# Fitting a minibinder to a 4'-phosphopantetheinyl transferase

How does a small protein grip a surface that offers exposed strand backbone, nonpolar side chains and scattered charges all at once? Each polar group it covers needs a partner to replace the water it loses, and each nonpolar patch needs a matching shape. Here the surface belongs to a 4'-phosphopantetheinyl transferase family protein from *Blattabacterium cuenoti*, and the binder has 64 residues. All structures and binding effects come from computation, not measurement.

The target, possibly one domain of the full protein: MSRNKKKIFYDKNRKPFLMDPKKYISFSHSYERTAVAVSCSKIGIDIERVRTDKKIITIQQRFIRKDESIFILPNYEEDYLHIIWGIKESLYKLVGGLYYSFINHYKVSPFYLHKEDCVSCWIINNSHSQKFSAFYKKIENHYLVYIIDK

The starting binder: MLKFRTKRGEAYLEKPEGASWPFVLPFPDREVSEEDLEELVEILLELAESGSSLEAVERFLERR

The predicted pose of the binder on its target:
């Protein structure tokens, strides 16, 4: 088995890929953590540190839809925002950066924090919508989110 | 989720259904070289194919 045959390449949107077109990879990093995923199916992964300055609350208007804000529980606002952000980042990576608007092109279905292992989410464009299942876990001070297009 | 203790903290390997292996390192981007990523991708792909031994993951982490 040759290690040189597993070289990583990057496309014009900086998405990593392998020579084998049936294998998919995704990378993410945040502060002291790096996340790596491989799959036989399209995959997007995101890891994000929960910041002490709570900046994600101040920028939520850039990525939160009105139909998403209604299910965000006030006492867990920051957690919901990080999970939704991670889902939209993972969807963005999964489609190779094709859809740029986190409000217009990506939607997260209502979910109850820590009562569900899987969250329904969608890529939406003018002609169709496509449903995915996102998984999330909190790892110390980070949220891990990943989506596999199975 | 599997946990691996390292000198820098814990690494995590998620075992979702299917052949995918999300792996979380306790290292920032600047301490993970392109060669490290290539080695890790090879390890994870072999795990997806054979599914039997985590020894390669442990050796990868020990060298870090």
């Amino acid at each position: 088995m040759s290690r040189n045959k597993k070289k990583i390449f990057y496309d014009k949107n900086r998405k990593p890929f392998l020579m084998d077109p049936k294998k998919y990879i995704s990378f993410s990093h945040s502060y002291e953590r790096t996340a790596v995923a491989v799959s036989c199916s399209k995959i997007g992964i995101d890891i994000e540190r929960v910041r002490t300055d709570k900046k994600i609350i101040t920028i939520q208007q850039r990525f939160i839809r009105k139909d998403e804000s209604i299910f965000i529980l006030p006492n867990y606002e920051e957690d919901y925002l990080h999970i939704i952000w991670g889902i939209k980042e993972s969807l963005y990576k999964l489609v190779g950066g094709l859809y740029y608007s986190f409000i217009n092109h990506y939607k997260v279905s209502p979910f109850y924090l820590h009562k569900e292992d899987c969250v329904s989410c969608w890529i939406i464009n003018n002609s169709h919508s496509q449903k995915f299942s996102a998984f999330y876990k909190k790892i110390e001070n980070h949220y891990l989110v990943y989506i596999i297009d199975k | 989720m599997l946990k691996f203790r390292t000198k820098r903290g814990e690494a995590y390997l998620e075992k979702p259904e299917g052949a995918s292996w999300p792996f979380v390192l306790p290292f920032p981007d600047r301490e993970v070289s392109e060669e490290d990523l290539e080695e890790l991708v090879e390890i994870l792909l072999e795990l997806a194919e054979s599914g039997s031994s985590l020894e390669a993951v442990e050796r990868f982490l020990e060298r870090r």

Every substitution is made in the binder, and each candidate is compared with the parent sequence, the best design up to that point.

## Ser20→Pro + Pro22→Met + Asp29→Asn

The binder's loop residue Ser20 touches target Ile148, its strand residue Pro22 meets target Tyr146, and its loop residue Asp29 rests against target His29. Suppose we claim that these substitutions would impair recognition. True?

Not true: predicted recognition improves, and this candidate becomes the parent sequence. Pro20 reaches target Val38, Ser39 and Ile43 as well as Ile148, while Met22 adds target Ala37. Asn29 stays against the histidine. Fuller coverage of a largely nonpolar patch probably helps, though this candidate alone cannot divide the credit.

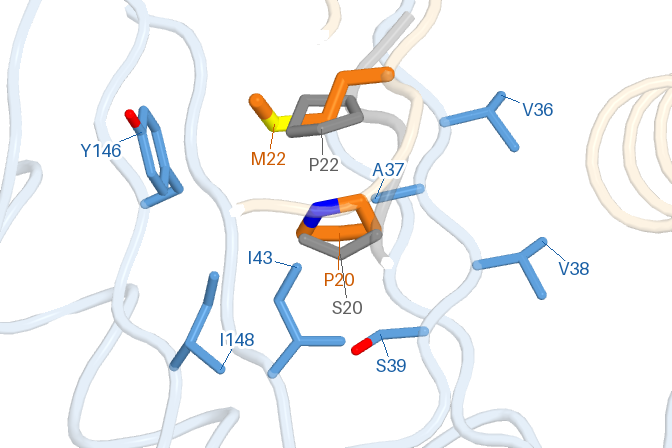
Ser20→Pro + Pro22→Met near target Ala37, Val38, Ile43, Tyr146 and Ile148, with old side chains gray, new ones orange and target residues blue. Only one of the repeated predictions is pictured each time, with dashes for its possible hydrogen bonds; only those that persist from model to model count as bonds in the text.

## Pro16→Phe + Leu25→Tyr + Phe27→Trp

The binder's loop residue Pro16 touches target Tyr146. Its strand residue Leu25 pairs backbones with target Thr34, and its loop residue Phe27 with target Glu32 and Thr34. Does binding survive these larger rings intact?

No, predicted binding weakens sharply. Phe16 adds target Lys137 and Leu144, and Tyr25 keeps its pairing, but Trp27 loses its backbone hydrogen bonds. Extra bulk may pry the chains apart, although no single substitution can be blamed.

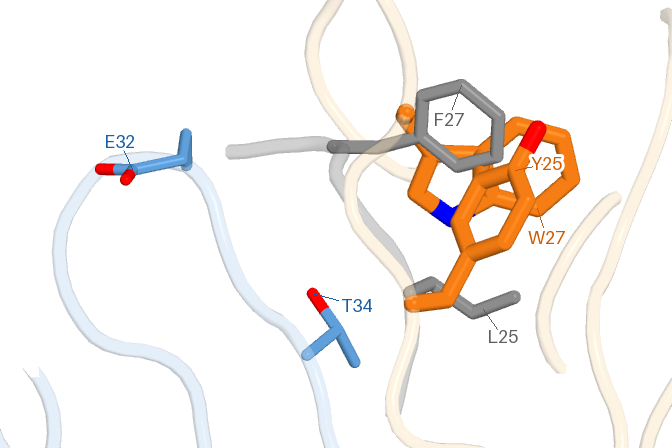
Leu25→Tyr + Phe27→Trp beside target Glu32 and Thr34.

## Leu25→Asn

Binder Leu25 holds target Thr34 through its backbone. What happens to binding with asparagine here?

It is predicted to fall steeply. Asn25 keeps the pairing and adds a hydrogen bond to that threonine's backbone. However, binder Phe27 loses its backbone pairing with the same residue, and binder Glu34 loses its hydrogen bond to target Tyr10. Leucine's nonpolar shape may keep these parts aligned, a job that a polar group does poorly.

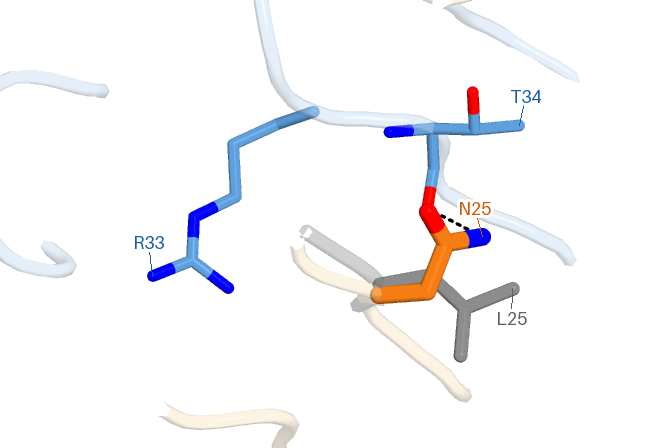
Leu25→Asn beside target Arg33 and Thr34.

## Glu14→Asp + Val32→Ala + Glu42→Asn

The binder's strand residue Glu14 forms a salt bridge with target Lys137, its loop residue Val32 touches target Thr34, and its helix residue Glu42 meets target Lys6. How does shortening all three affect the thermodynamic favourability of binding?

In the model, it drops greatly. Asp14 loses the salt bridge and Ala32 has no lasting contact, although Asn42 touches target Lys5 and bonds to the backbone of target Lys6. Lost reach is a plausible cause, but the effects cannot be separated.

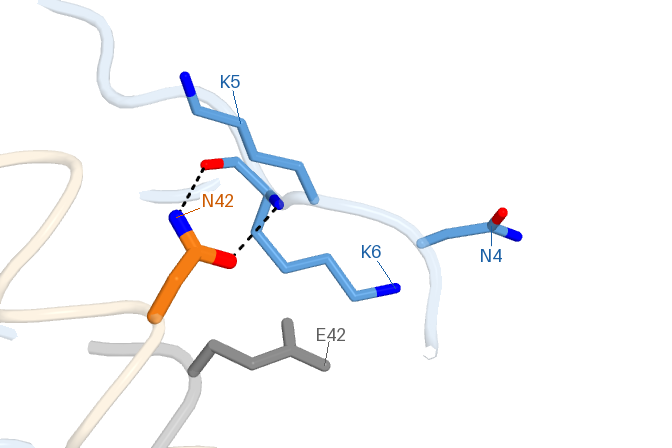
Glu42→Asn near target Asn4, Lys5 and Lys6.

## Glu42→Asp

Binder Glu42 lies against target Lys6. A shorter acid would impair recognition: true?

Not true; predicted recognition holds about steady, and the parent sequence stays. Asp42 switches to a salt bridge with target Lys7. With neighbouring lysines available, either acid can apparently find a partner.

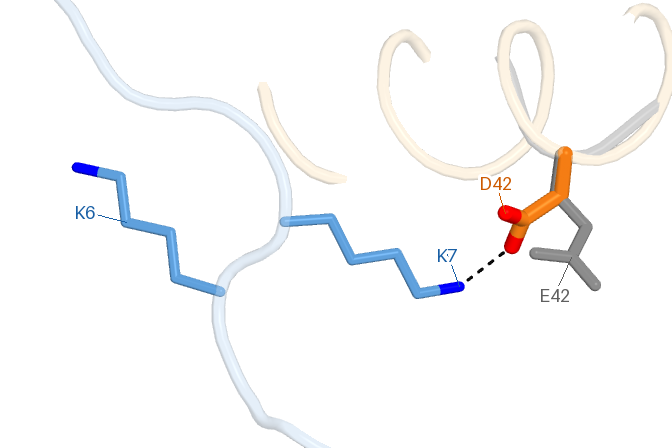
Glu42→Asp beside target Lys6 and Lys7.

## Pro26→Arg + Pro28→Arg + Glu38→Tyr

In a binder loop, Pro26 grazes target Glu32 and Arg33, and Pro28 rests on target Glu32. On the binder's helix, Glu38 touches target Lys7 and Ile8. Does binding come through these substitutions intact?

No, the model has it weakening greatly. Arg26 brings positive charge close to target Arg33, Arg28 makes only glancing contact, and Tyr38 keeps the isoleucine but loses the lysine. Repulsion, a loop loosened by losing its prolines and removal of an acid near lysines could all contribute.

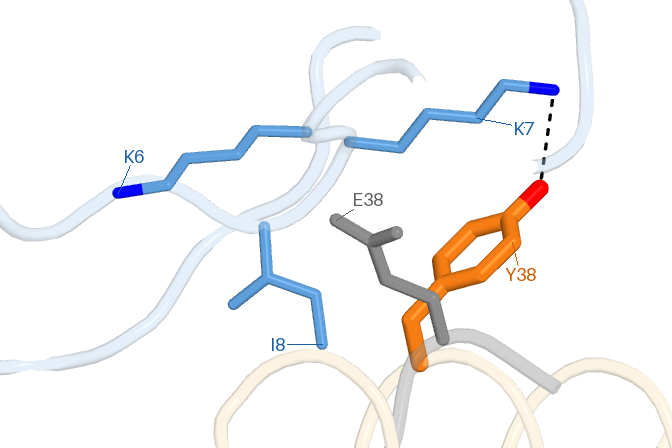
Glu38→Tyr near target Lys6, Lys7 and Ile8.

## Pro26→Glu + Leu40→Gly + Glu42→Met

Binder Pro26 skims target Glu32 and Arg33. On the binder's helix, Leu40 brushes target Val36 and Glu42 meets target Lys6. What becomes of binding in this candidate?

It likely goes far down. Glu26 makes a salt bridge with target Arg33 but sits near the like charge of target Glu140. Gly40 loses contact, while Met42 stays against the lysine. Both candidates lacking Pro26 lose the backbone hydrogen bond from binder Glu10 to target Arg33, so the ring's rigidity may matter more than charge. Glycine could also destabilize the helix.

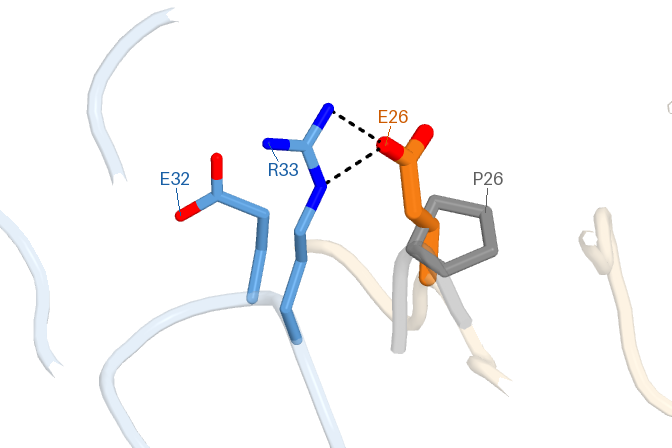
Pro26→Glu beside target Glu32 and Arg33.

## Val32→Gln

Binder Val32 sits in the loop before the helix, against target Thr34. Does glutamine make binding more or less thermodynamically favourable?

Much less, by prediction. Gln32 still touches the threonine, but nearby binder Glu34 lets go of target Tyr10. Valine's compact, branched shape may help position the start of the helix, which would also fit the poor result of the candidate carrying alanine here.

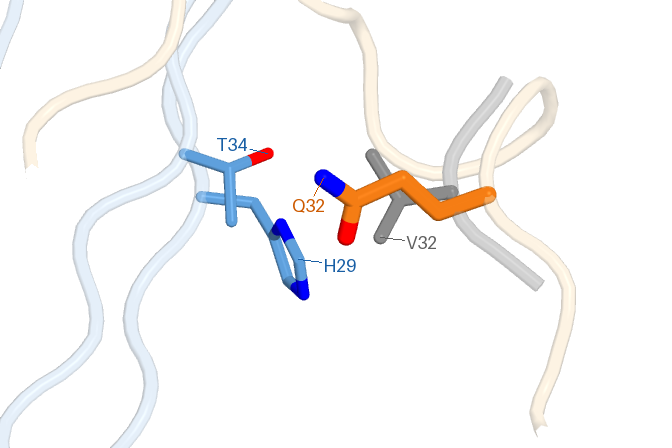
Val32→Gln near target His29 and Thr34.

## Asn29→Asp

Binder Asn29 rests against target His29. Restoring the original aspartate would impair recognition: true?

Not true; computed recognition is essentially unchanged, and asparagine stays. Asp29 makes the same contact, so charge seems to matter little here. The first candidate's gain therefore probably comes from Pro20, Met22 or both.

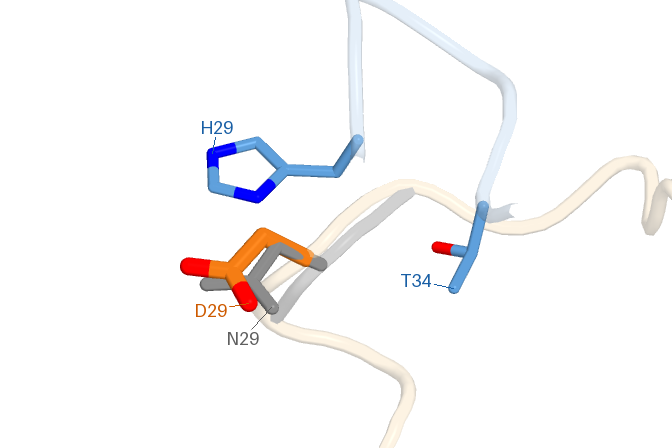
Asn29→Asp near target His29 and Thr34.

## Met22→Ala

Binder Met22 extends to target Ala37 and Tyr146. Does binding survive a cut to alanine intact?

No, it is predicted to weaken. Ala22 only grazes target Val36, Ala37 and Ile45, and binder Pro20 slips away from target Val38 and Ser39. A long, flexible nonpolar chain seems to fill this space better than alanine or the original proline.

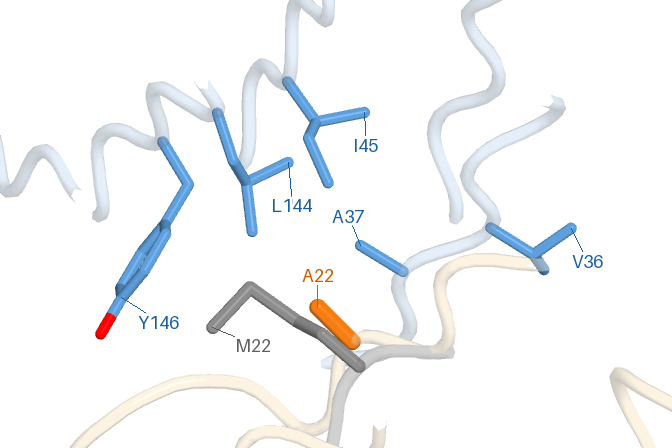
Met22→Ala among target Val36, Ala37, Ile45, Leu144 and Tyr146.

## Leu40→Val

On the binder's helix, Leu40 makes only light contact with target Val36. What happens to binding with the smaller valine?

It likely goes up, and this candidate becomes the parent sequence. Val40 settles against the target's valine, although binder Val24 loses target Leu144 and binder Val32 loses target Thr34. A shorter branched group may seat the helix more snugly while still supplying the nonpolar contact that glycine lacks.

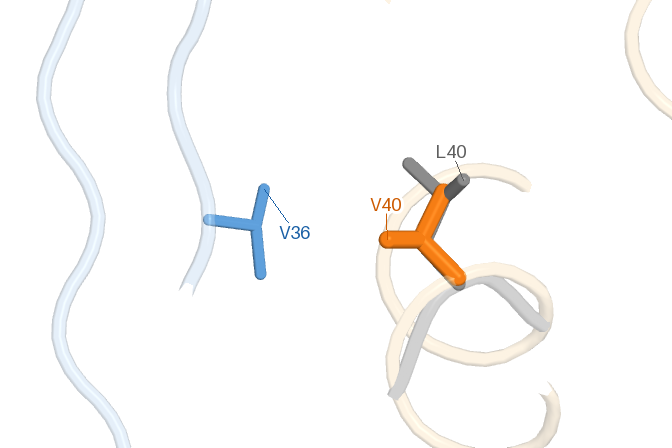
Leu40→Val beside target Val36.

## Tyr12→Asn + Phe27→Asn + Leu37→Arg

The binder's strand residue Tyr12 lies against target Arg33 and Ile139 and hydrogen-bonds to target Glu140. Binder Phe27 pairs with target Glu32 and Thr34, while the binder's helix residue Leu37 touches the target's own Phe27. How do these substitutions affect the favourability of binding?

The prediction is a large decline. Asn12 nearly loses contact, though Asn27 hydrogen-bonds to target His29 and Thr34, and Arg37 to target Tyr10. These polar bonds probably cannot repay the lost hydrophobic surface, but the individual costs are unknown.

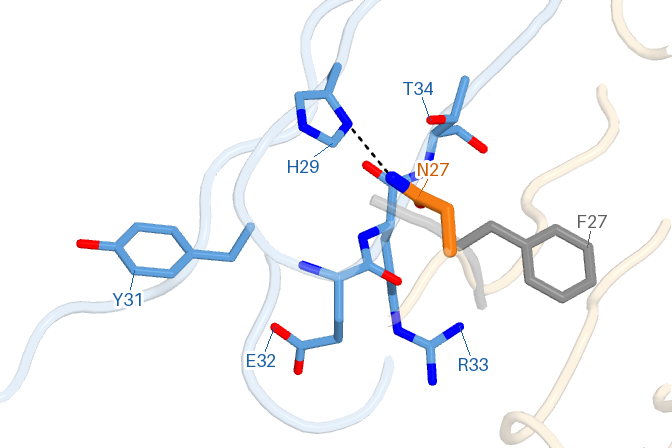
Phe27→Asn near target His29, Glu32, Arg33 and Thr34.

## Phe27→His + Asn29→Thr + Leu37→Tyr

Binder Phe27 pairs with target Glu32 and Thr34, binder Asn29 meets target His29, and binder Leu37 touches target Phe27. Is it true that these substitutions would impair recognition?

True, and severely so in the model. His27 bonds to target His29 and stays paired with target Glu32, but loses target Thr34. Thr29 has no stable contact, while Tyr37 spreads onto target Thr34 and Val36. Disrupted backbone pairing is a plausible cause, though it is not isolated.

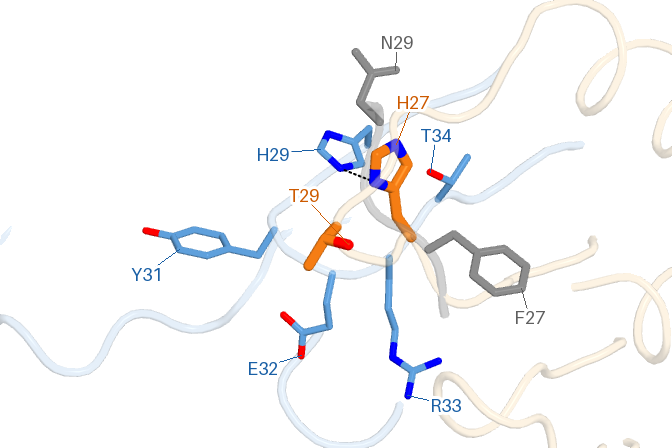
Phe27→His + Asn29→Thr near target His29, Glu32, Arg33 and Thr34.

## Glu34→Gln

Binder Glu34, early in the helix, hydrogen-bonds to target Tyr10. Does binding survive the loss of its charge?

Yes, predicted binding is about the same, and the parent sequence stays. Gln34 keeps the tyrosine bond and adds one to the backbone of target Ile8. The position appears to need hydrogen bonding more than charge.

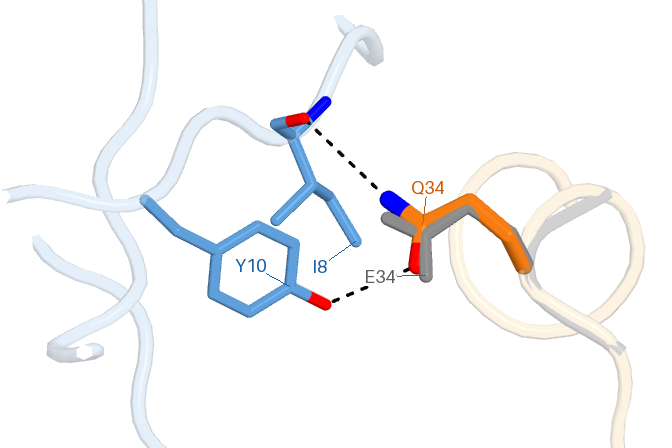
Glu34→Gln beside target Ile8 and Tyr10.

## Arg30→Pro

Binder Arg30 sits in a loop with no lasting target contact. What happens to binding when proline replaces it?

It likely goes down. Pro30 also stays clear of the target, and binder Glu42 shifts from target Lys6 to Lys7. The contacts do not explain the loss; proline may force an unsuitable bend in the loop.

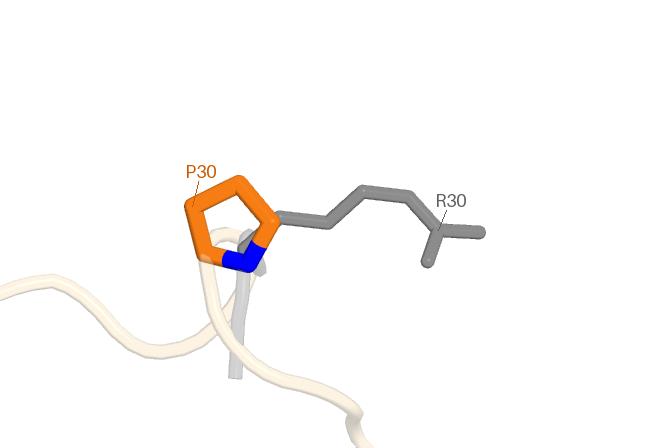
Arg30→Pro, with no target residue close enough to be drawn.

## Tyr12→Ala + Met22→Val + Phe27→Gln

Binder Tyr12 engages target Arg33, Ile139 and Glu140, and binder Met22 now spans target Ala37, Leu144 and Tyr146. Binder Phe27 pairs with target Glu32 and Thr34. How does thermodynamic favourability respond to these substitutions?

It is computed to fall sharply. Ala12 merely brushes target Ile139, Val22 trades target Ala37 and Tyr146 for Ile45, and Gln27 loses target Thr34. Thinner coverage at all three places probably adds up.

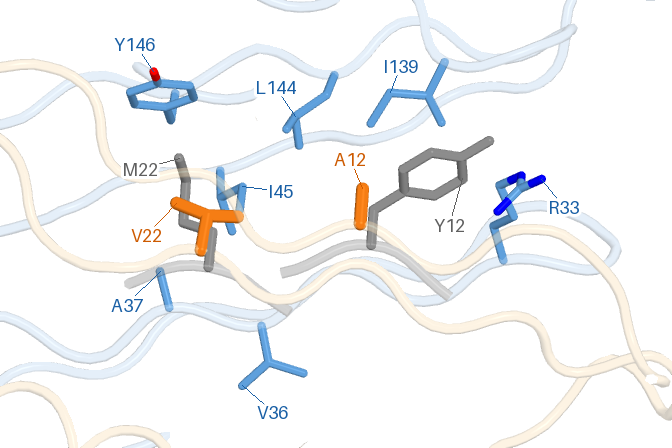
Tyr12→Ala + Met22→Val near target Arg33, Ala37, Ile45, Ile139, Leu144 and Tyr146.

## Val24→Ile

The binder's strand residue Val24 lightly touches a patch that includes target Ile47, Ile139 and Leu144. A larger side chain would impair recognition: true?

Not true; predicted recognition stays about level, and valine remains. Ile24 makes firmer contact with target Ile139 and Leu144, so there seems to be room for either branched residue, without a clear reward for filling it.

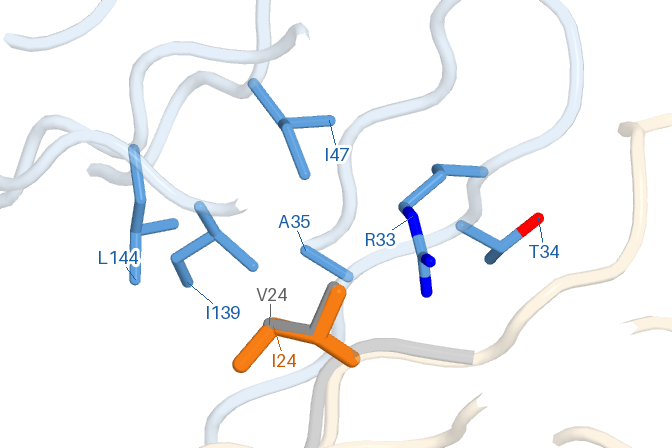
Val24→Ile among target Arg33, Ala35, Ile47, Ile139 and Leu144.

## What does this target want from a binder?

The best design carries Ser20→Pro + Pro22→Met + Asp29→Asn + Leu40→Val. Its predicted binding is far better than that of the starting binder, and its interface is modelled with confidence.

The final binder: MLKFRTKRGEAYLEKPEGAPWMFVLPFPNREVSEEDLEEVVEILLELAESGSSLEAVERFLERR

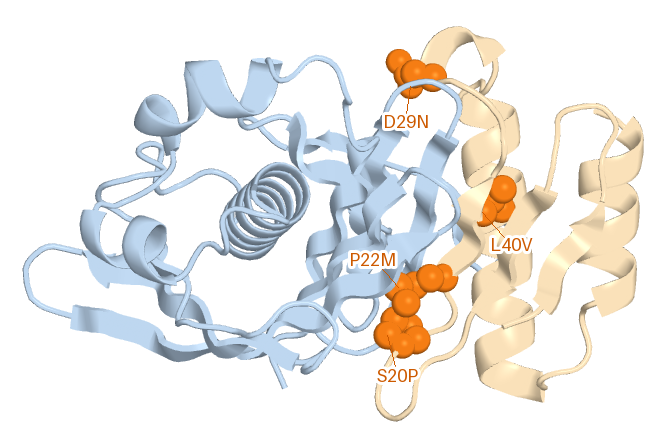
The whole final complex, with the target pale blue, the binder pale orange and side chains that differ from the start as orange spheres.

The predictions favour an intact backbone pairing of binder Phe23, Leu25 and Phe27 with target Val36, Thr34 and Glu32, surrounded by well-fitted nonpolar groups. On the binder, that means a long chain at 22, probably proline at 20, leucine at 25 and compact valines at 32 and 40, with Leu37, Val41, Leu44 and Leu45 completing the helix face. Binder Tyr12, Pro26 and Phe27 also look worth keeping, though they are only ever replaced alongside other residues.

Around the edges, the modelled binder sets Glu14 against target Lys137, and Glu38 and Glu42 against target Lys6 and Lys7. It tolerates either acid at 42, acid or amide at 29 and 34, and valine or isoleucine at 24. The predictions discourage shrinking Met22, putting proline at 30, and trading well-fitted nonpolar side chains for polar ones, even when that brings new hydrogen bonds.